Engineer: The target is the DUF2750 domain-containing protein from Planctobacterium marinum: MDKNIQDLLNQPAEQRYNYLINQVKQHQQIWILADDVGAVMFNSEQEDCIGIWPDEAMAQLWCTDDWDHCKPMPITIDKWLKDWIPGLEEDEVSILVMPDSNDEGVVVEPWELAERLK

The starting nanobody, numbered sequentially, is: QVQLVESGGGVVQTGDSLMLSCTVSGHIFSRYSSGWFRQTPRKQREFVAAITRKDGDTIYGNSVKGRFTVSRDNAKNMVYLRMNSLKPEDTAVYFCAVGRLTIVGGILLYNWDYWGQGTQVTVSS

Computed backbone of the complex, before any changes:
């Protein structure tokens, strides 16, 4: 697990995006970071973003430093498409896919991710 | 240029009520949602309450739900926290914060951009 995770994080952001899509379709859930308050947003290049991960282990790696109070939280693909996508679009929140150790990853709009998951 | 100034803290007795205020620089008040946090020396900062700028929706931490009320006054650029039925465990430094907040999927999405200096609330037995 840890070696496979490190290999994935070393891949280019677009390849991590493709990996996430495949994993989410297979497992029918997306992982975010949440705490007692709710879900944490990132600010990436002047965009508010929510981070997503393909599984609990990947999301757990982010629960350090400023994020050490967070826990991975799964969202079913049905709830993601029905409730989350429309809300994120309404409030202009983008999606940061599997950020690497430099907080970098593909940033996509909610409708774009939804199309990939269909 | 961005200033958040809390006031209204002090020493009160168990069961008392207290209202905290936070004055926010006017040029950012209208663009940001508001919230309150608290911290004791032995614990991590705890979320208390939040209120969205657009719809005025509120969310409360479990330990204060039903006892505390957050509100805002857009004309005065102020955020309030009314604390009722205070307990010794409410003793903390209370911080005002502003940020970009929304509610999606029944939960709060947040990024807290600016923080105040804090005001001490002490609840005696």
């Amino acid at each position: 697990m840890d070696k496979n995770i490190q290999d994935l994080l070393n891949q280019p952001a677009e390849q991590r995006y493709n990996y996430l899509i495949n994993q989410v379709k297979q497992h029918q859930q997306i992982w975010i970071l949440a705490d007692d308050v709710g879900a944490v947003m990132f600010n990436s290049e002047q965009e508010d973003c929510i981070g997503i991960w393909p599984d609990e282990a990947m999301a757990q790696l982010w629960c350090t430093d400023d994020w050490d109070h967070c826990k991975p939280m799964p969202i079913t693909i049905d709830k993601w498409l029905k409730d989350w996508i429309p809300g994120l679009e309404e409030d202009e929140v983008s999606i940061l896919v599997m950020p690497d150790s430099n907080d970098e990853g593909v940033v996509v709009e909610p409708w774009e991710l939804a199309e990939r998951l269909k | 240029q961005v200033q958040l100034v809390e006031s209204g803290g002090g020493v009160v007795q168990t069961g008392d009520s207290l209202m905290l205020s936070c004055t926010v620089s006017g040029h950012i008040f209208s663009r940001y949602s508001s919230g309150w946090f608290r911290q004791t020396p032995r614990k991590q900062r705890e979320f208390v309450a939040a209120i969205t700028r657009k719809d005025g929706d509120t969310i409360y931490g479990n330990s204060v739900k039903g006892r505390f009320t957050v509100s805002r006054d857009n004309a005065k650029n102020m955020v309030y926290l009314r604390m009722n039925s205070l307990k010794p465990e409410d003793t903390a430094v209370y911080f005002c914060a502003v940020g970009r907040l929304t509610i999606v999927g029944g939960i709060l999405l947040y990024n807290w951009d600016y923080w105040g200096q804090g005001t001490q609330v002490t609840v005696s037995s």

Analyst: Nothing here has been made or tested; structures and binding outcomes alike are computed.

Engineer: Does I107V+L109F, in CDR3, send binding up, down or nowhere?

Analyst: Down, by prediction, so the start remains the reference. Ile107 touches target Gly38, Met73 and Trp84, while Leu109 lies against Ala39, Met41, Ile50 and Trp84. The variant has no reliable pose; shortening one side chain and enlarging the other may spoil this hydrophobic fit.

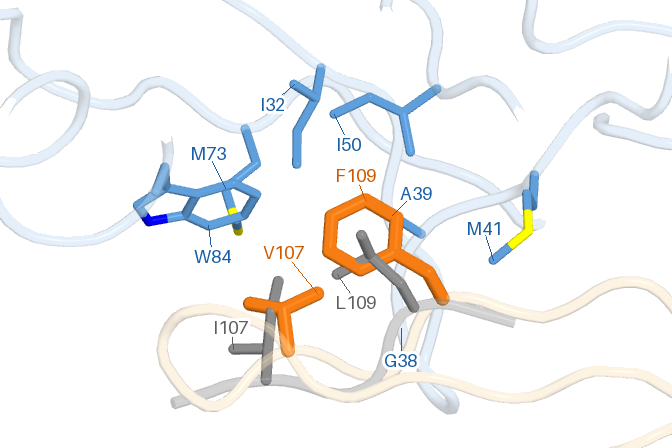
I107V+L109F near target Met41, Met73 and Trp84, with old side chains gray, new ones orange and target residues blue. Dashes in these pictures mark polar contacts in a single prediction; only those that persist from model to model count as bonds in the text.

Engineer: How does L109V+N111R, also in CDR3, alter recognition?

Analyst: Predicted recognition improves, making this the reference. Val109 keeps target Met41 and Trp84 but gives up Ala39 and Ile50. Arg111 touches Met41, as asparagine did, and adds a salt bridge to Asp48. Binder Arg100 also gains Met41 contact and a hydrogen bond to Asp91's backbone. The added charge pairing plausibly helps, though neither mutation is isolated.

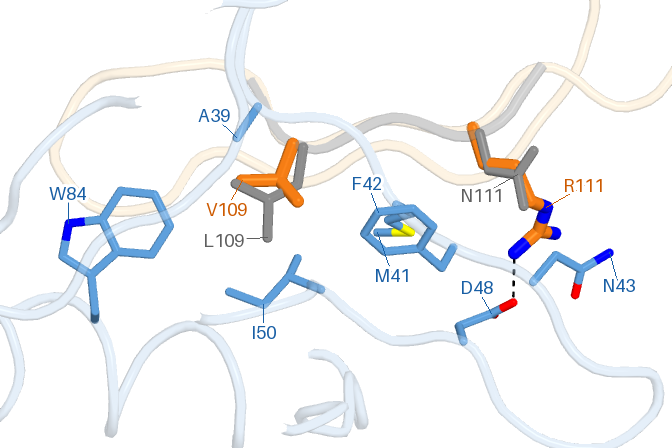
L109V+N111R with target Met41, Asp48 and Trp84.

Engineer: Is V109M+Y110L a gain, a loss or neutral?

Analyst: A large predicted loss. Binder Tyr110 hydrogen-bonds to target Asp35 and covers Val37 through Val40. Leucine retains only Val37 and the backbone hydrogen bonds to Ala39 and Met41. Met109 leaves Trp84 and reaches Ala39, Leu88 and Val93, and the pose moves. Those new contacts apparently cannot compensate.

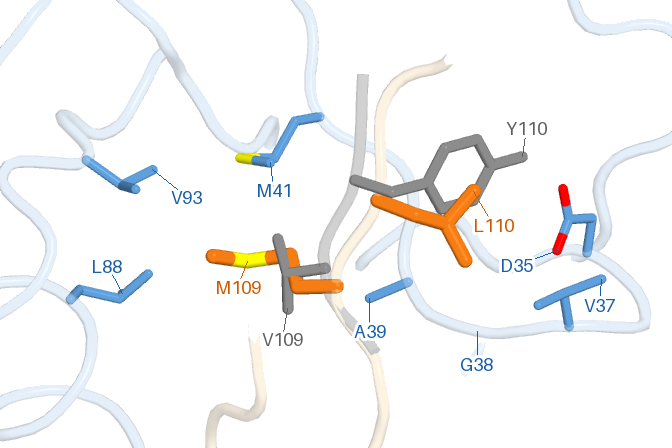
V109M+Y110L with target Asp35, Val37, Met41 and Leu88.

Engineer: Would you expect K54T+G105N to bind less well than the reference?

Analyst: Yes, weaker binding is expected. In CDR2, Lys54 forms a salt bridge with target Asp91, whereas threonine makes no lasting contact. In CDR3, Asn105 rests on Asp83, which glycine only grazed, but binder Val104 loses Leu88. Either loss could matter.

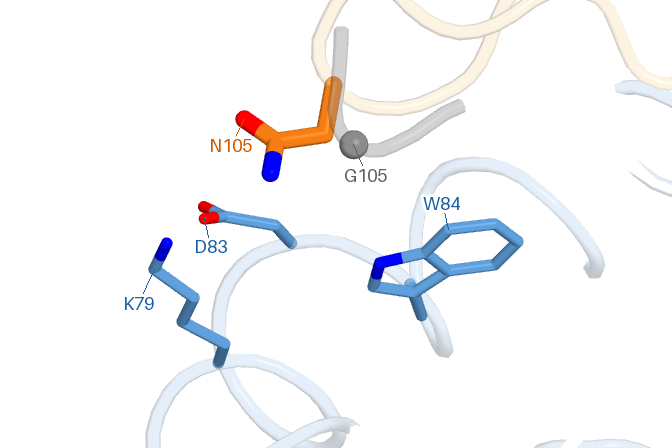
G105N with target Lys79, Asp83 and Trp84.

Engineer: Is V104I+V109D a stronger or weaker binder?

Analyst: Much weaker, as modelled, with no dependable pose. Val104, in CDR3, sits on the target helix at Trp84, Gly87 and Leu88. Isoleucine preserves its chemistry, so the likelier problem is aspartate's charge where Val109 meets hydrophobic Met41 and Trp84.

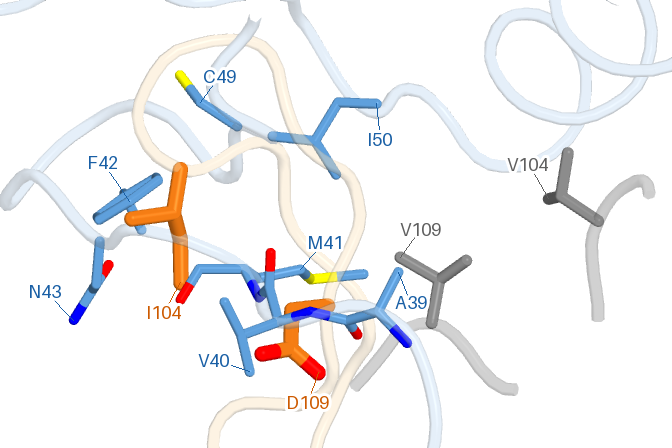
V104I+V109D laid onto the earlier design's pose, near target Ala39, Met41 and Ile50.

Engineer: With Y110R+R111S, would the nanobody be worse at holding its target, or better?

Analyst: Far worse, the predictions say, and the pose is uncertain. The binder gives up both the ring lying along target Val37 through Val40 and the charge paired with Asp48. Serine is probably too short to substitute.

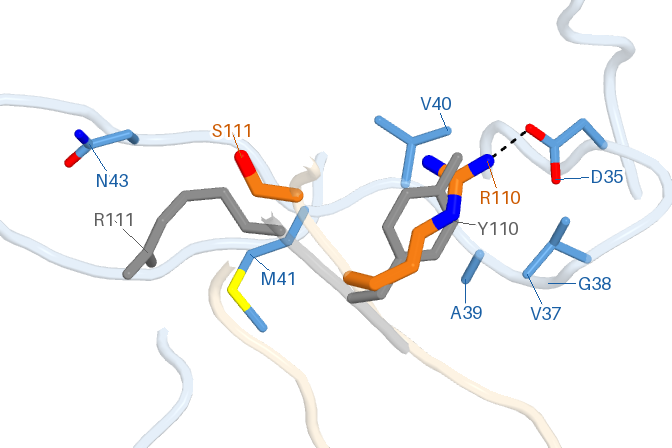
Y110R+R111S with target Asp35, Val37 and Met41.

Engineer: Up, down or flat for Y110D+R111K?

Analyst: Sharply down in predicted binding, with no trustworthy pose. Lysine preserves the charge at 111, but aspartate replaces the ring that hydrogen-bonded to target Asp35 and may be repelled there.

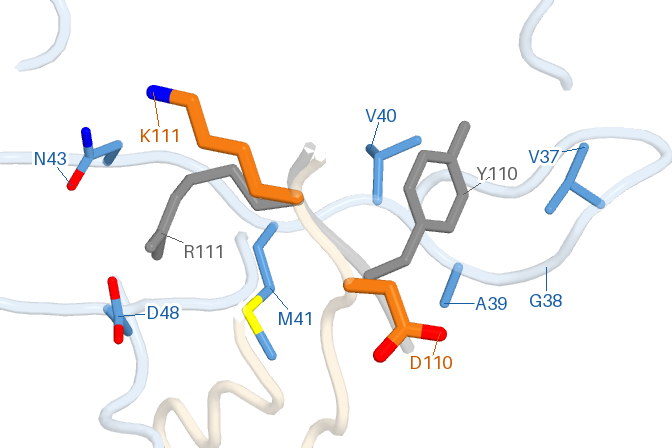
Y110D+R111K laid onto the earlier design's pose, near target Val37, Met41 and Asp48.

Engineer: What does V104Y+I107N+R111L do to recognition?

Analyst: Computed recognition worsens greatly, and no convincing pose emerges. The binder gains bulk where Val104 meets the helix, turns polar where Ile107 meets target Ala39, Met73 and Trp84, and removes the charge facing Asp48. Any could contribute.

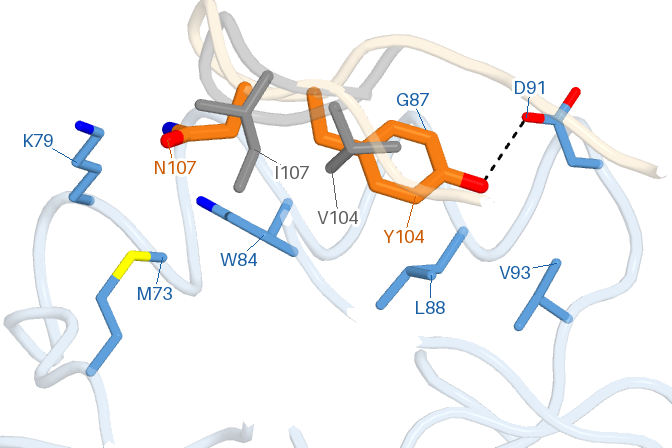
V104Y+I107N with target Met73, Trp84 and Leu88.

Engineer: How would you label I107P+Y110R?

Analyst: A large predicted loss, without a reliable pose. Proline may distort CDR3 where Ile107 touches target Met73 and Trp84. Arginine again replaces Tyr110, suggesting that a positive charge near Asp35 is no substitute for the ring, though it never appears alone.

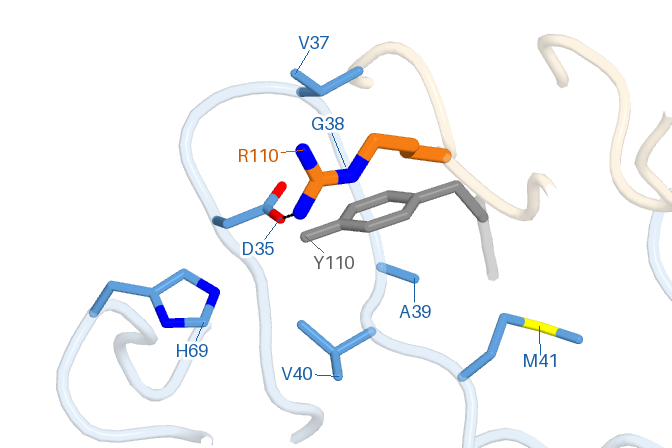
Y110R with target Asp35, Val37 and Val40.

Engineer: Should V104I+Y110H bind less well than the reference?

Analyst: No, better binding is expected, and it becomes the reference. Ile104 keeps valine's helix contacts and adds target Asp83. His110 covers less than tyrosine but retains Val37, Gly38, the Asp35 hydrogen bond and both backbone bonds. Binder Val109 gains Ala39. A hydrogen-bonding ring seems to suit 110, and isoleucine's presence here points to V109D as the earlier problem.

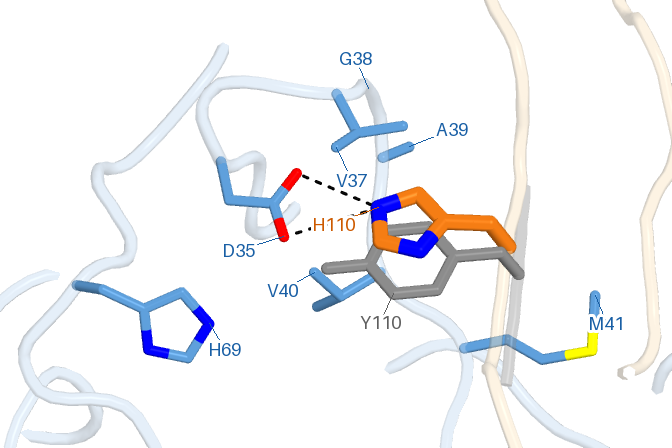
Y110H with target Asp35, Val37 and Gly38.

Engineer: Stronger or weaker with T102D+I104N+L108Y, all in CDR3?

Analyst: Predicted to be much weaker. Thr102 hydrogen-bonds to target Asp91; aspartate instead puts like charges together. Asn104 bonds to Asp91 but keeps only Gly87 of the helix contacts. Tyr108 preserves leucine's backbone bond to Ala39. Although His110 gains Val40, framework Phe37 loses target Val37 and Arg100 packs less against Asp48. Repulsion and lost hydrophobic contact are plausible causes.

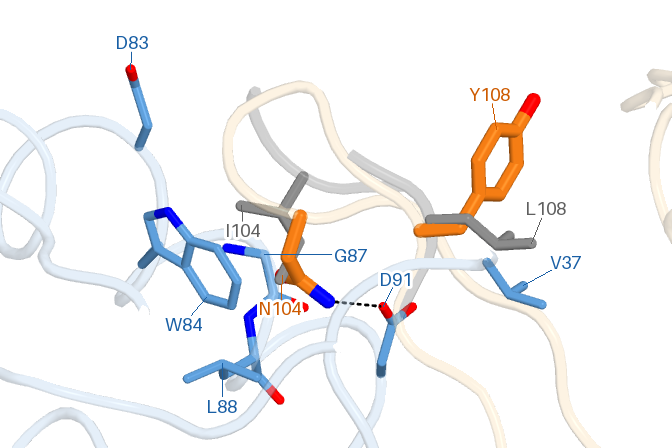
I104N+L108Y with target Val37, Trp84, Gly87 and Asp91.

Engineer: Is R100H+I107K better or worse?

Analyst: It is predicted to be worse. Arg100, in CDR3, spans target Met41, Asp48 and Asp91's backbone; the shorter, mostly neutral histidine only brushes the first two, losing the salt bridge. Lys107 still touches Met73, like isoleucine, while binder Arg111 loses Met41. Arginine's reach and charge probably matter.

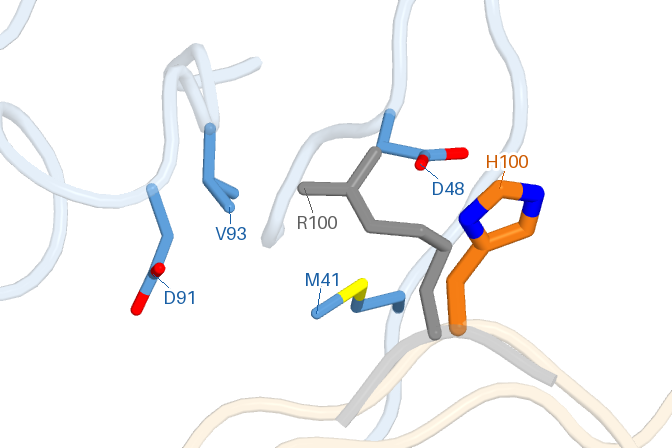
R100H with target Met41, Asp48 and Asp91.

Engineer: Which way does binding go with T52R+W112F+D113L?

Analyst: Up, by prediction, giving a new reference. In CDR2, Thr52 has no persistent contact, but arginine lies against target Glu90 and forms salt bridges with it and Asp91. Binder Lys54 adds a hydrogen bond to Glu90's backbone. CDR3 positions 112 and 113 make no stable contact before or after. Arg52 is the likeliest contributor, though indirect effects remain possible.

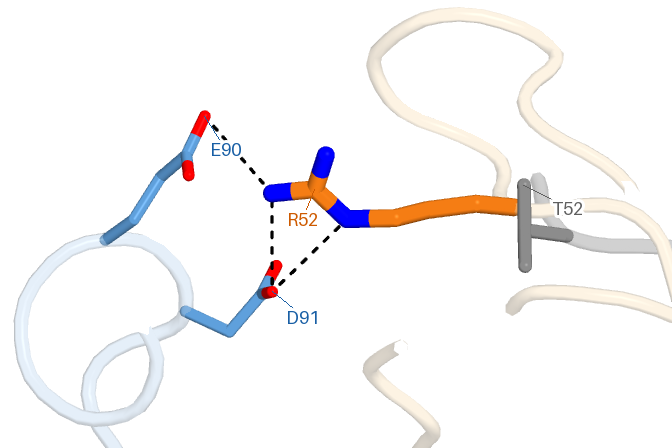
T52R with target Glu90 and Asp91.

Engineer: How does recognition change with R52K+L101E+L108D?

Analyst: Modelled recognition worsens sharply. Lys52 does not maintain arginine's salt bridges, and Glu101, in CDR3, loses leucine's faint contact with target Met41 and Asp91. Asp108 keeps the Ala39 backbone bond. Binder Lys54 loses Glu90, Ile104 loses Asp83, and Arg100 packs less against Asp48. Two added negative charges may also suit this acidic surface poorly.

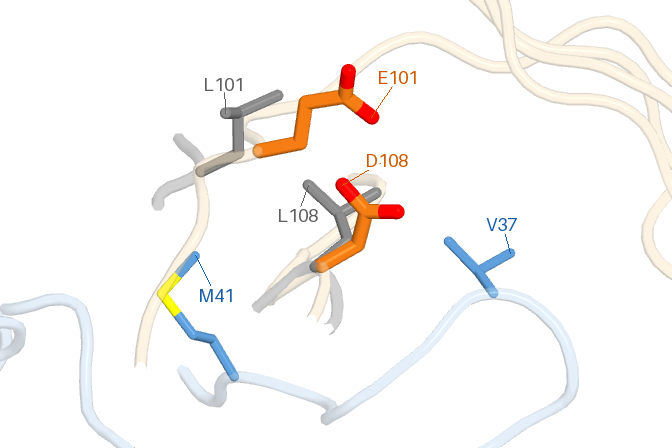
L101E+L108D with target Val37 and Met41.

Engineer: Gain, loss or neutral for L101G+L108D?

Analyst: A large predicted loss, with no dependable pose despite retaining Arg52. Leu101 only grazes the target and Leu108 bonds through its backbone, so contacts explain little. Glycine may loosen the loop, or Asp108 may be unwelcome near the target's acids.

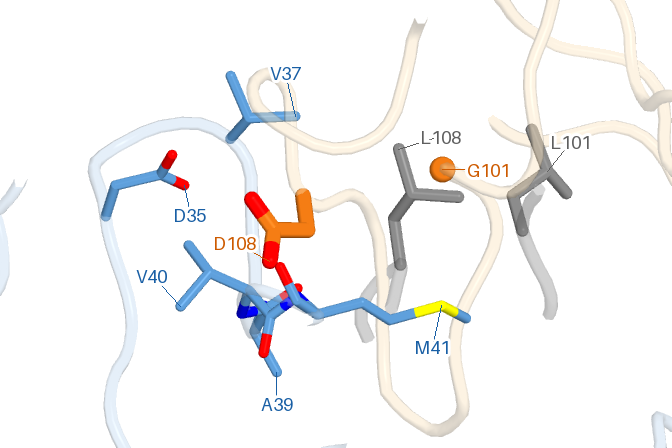
L101G+L108D laid onto the earlier design's pose, near target Asp35, Val37 and Ala39.

Engineer: Which design is best overall?

Analyst: The one carrying T52R+V104I+L109V+Y110H+N111R+W112F+D113L, predicted to bind far better than the start, with a confidently modelled interface: QVQLVESGGGVVQTGDSLMLSCTVSGHIFSRYSSGWFRQTPRKQREFVAAIRRKDGDTIYGNSVKGRFTVSRDNAKNMVYLRMNSLKPEDTAVYFCAVGRLTIIGGILVHRFLYWGQGTQVTVSS

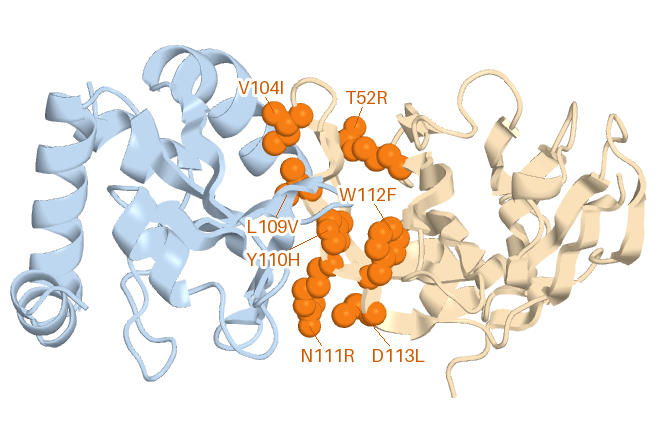
The whole final complex, target pale blue and binder pale orange, with side chains that differ from the start as orange spheres.

Engineer: What does this target want from a binder?

Analyst: The predictions favor a CDR3 whose backbone at 108 and 110 pairs with the target strand at Ala39 and Met41. Position 110 suits a ring that hydrogen-bonds to Asp35, either histidine or tyrosine. Aliphatic side chains suit the hydrophobic patch: Ile104 on the Trp84 helix, Ile107 on Met73 and Val109 against Met41 and Trp84, with framework Phe47 on Val37.

Around that patch, they favor positive charge: binder Arg100 and Arg111 at target Asp48, and Arg52 and Lys54 at Glu90 and Asp91, where neutral Thr102 adds a hydrogen bond.

They disfavor added acids in CDR3, losing the ring at 110, polar residues or larger side chains than leucine at 104 and 109, and replacing the leucines at 101 and 108. Since every design combines mutations, these single-position preferences remain inferences.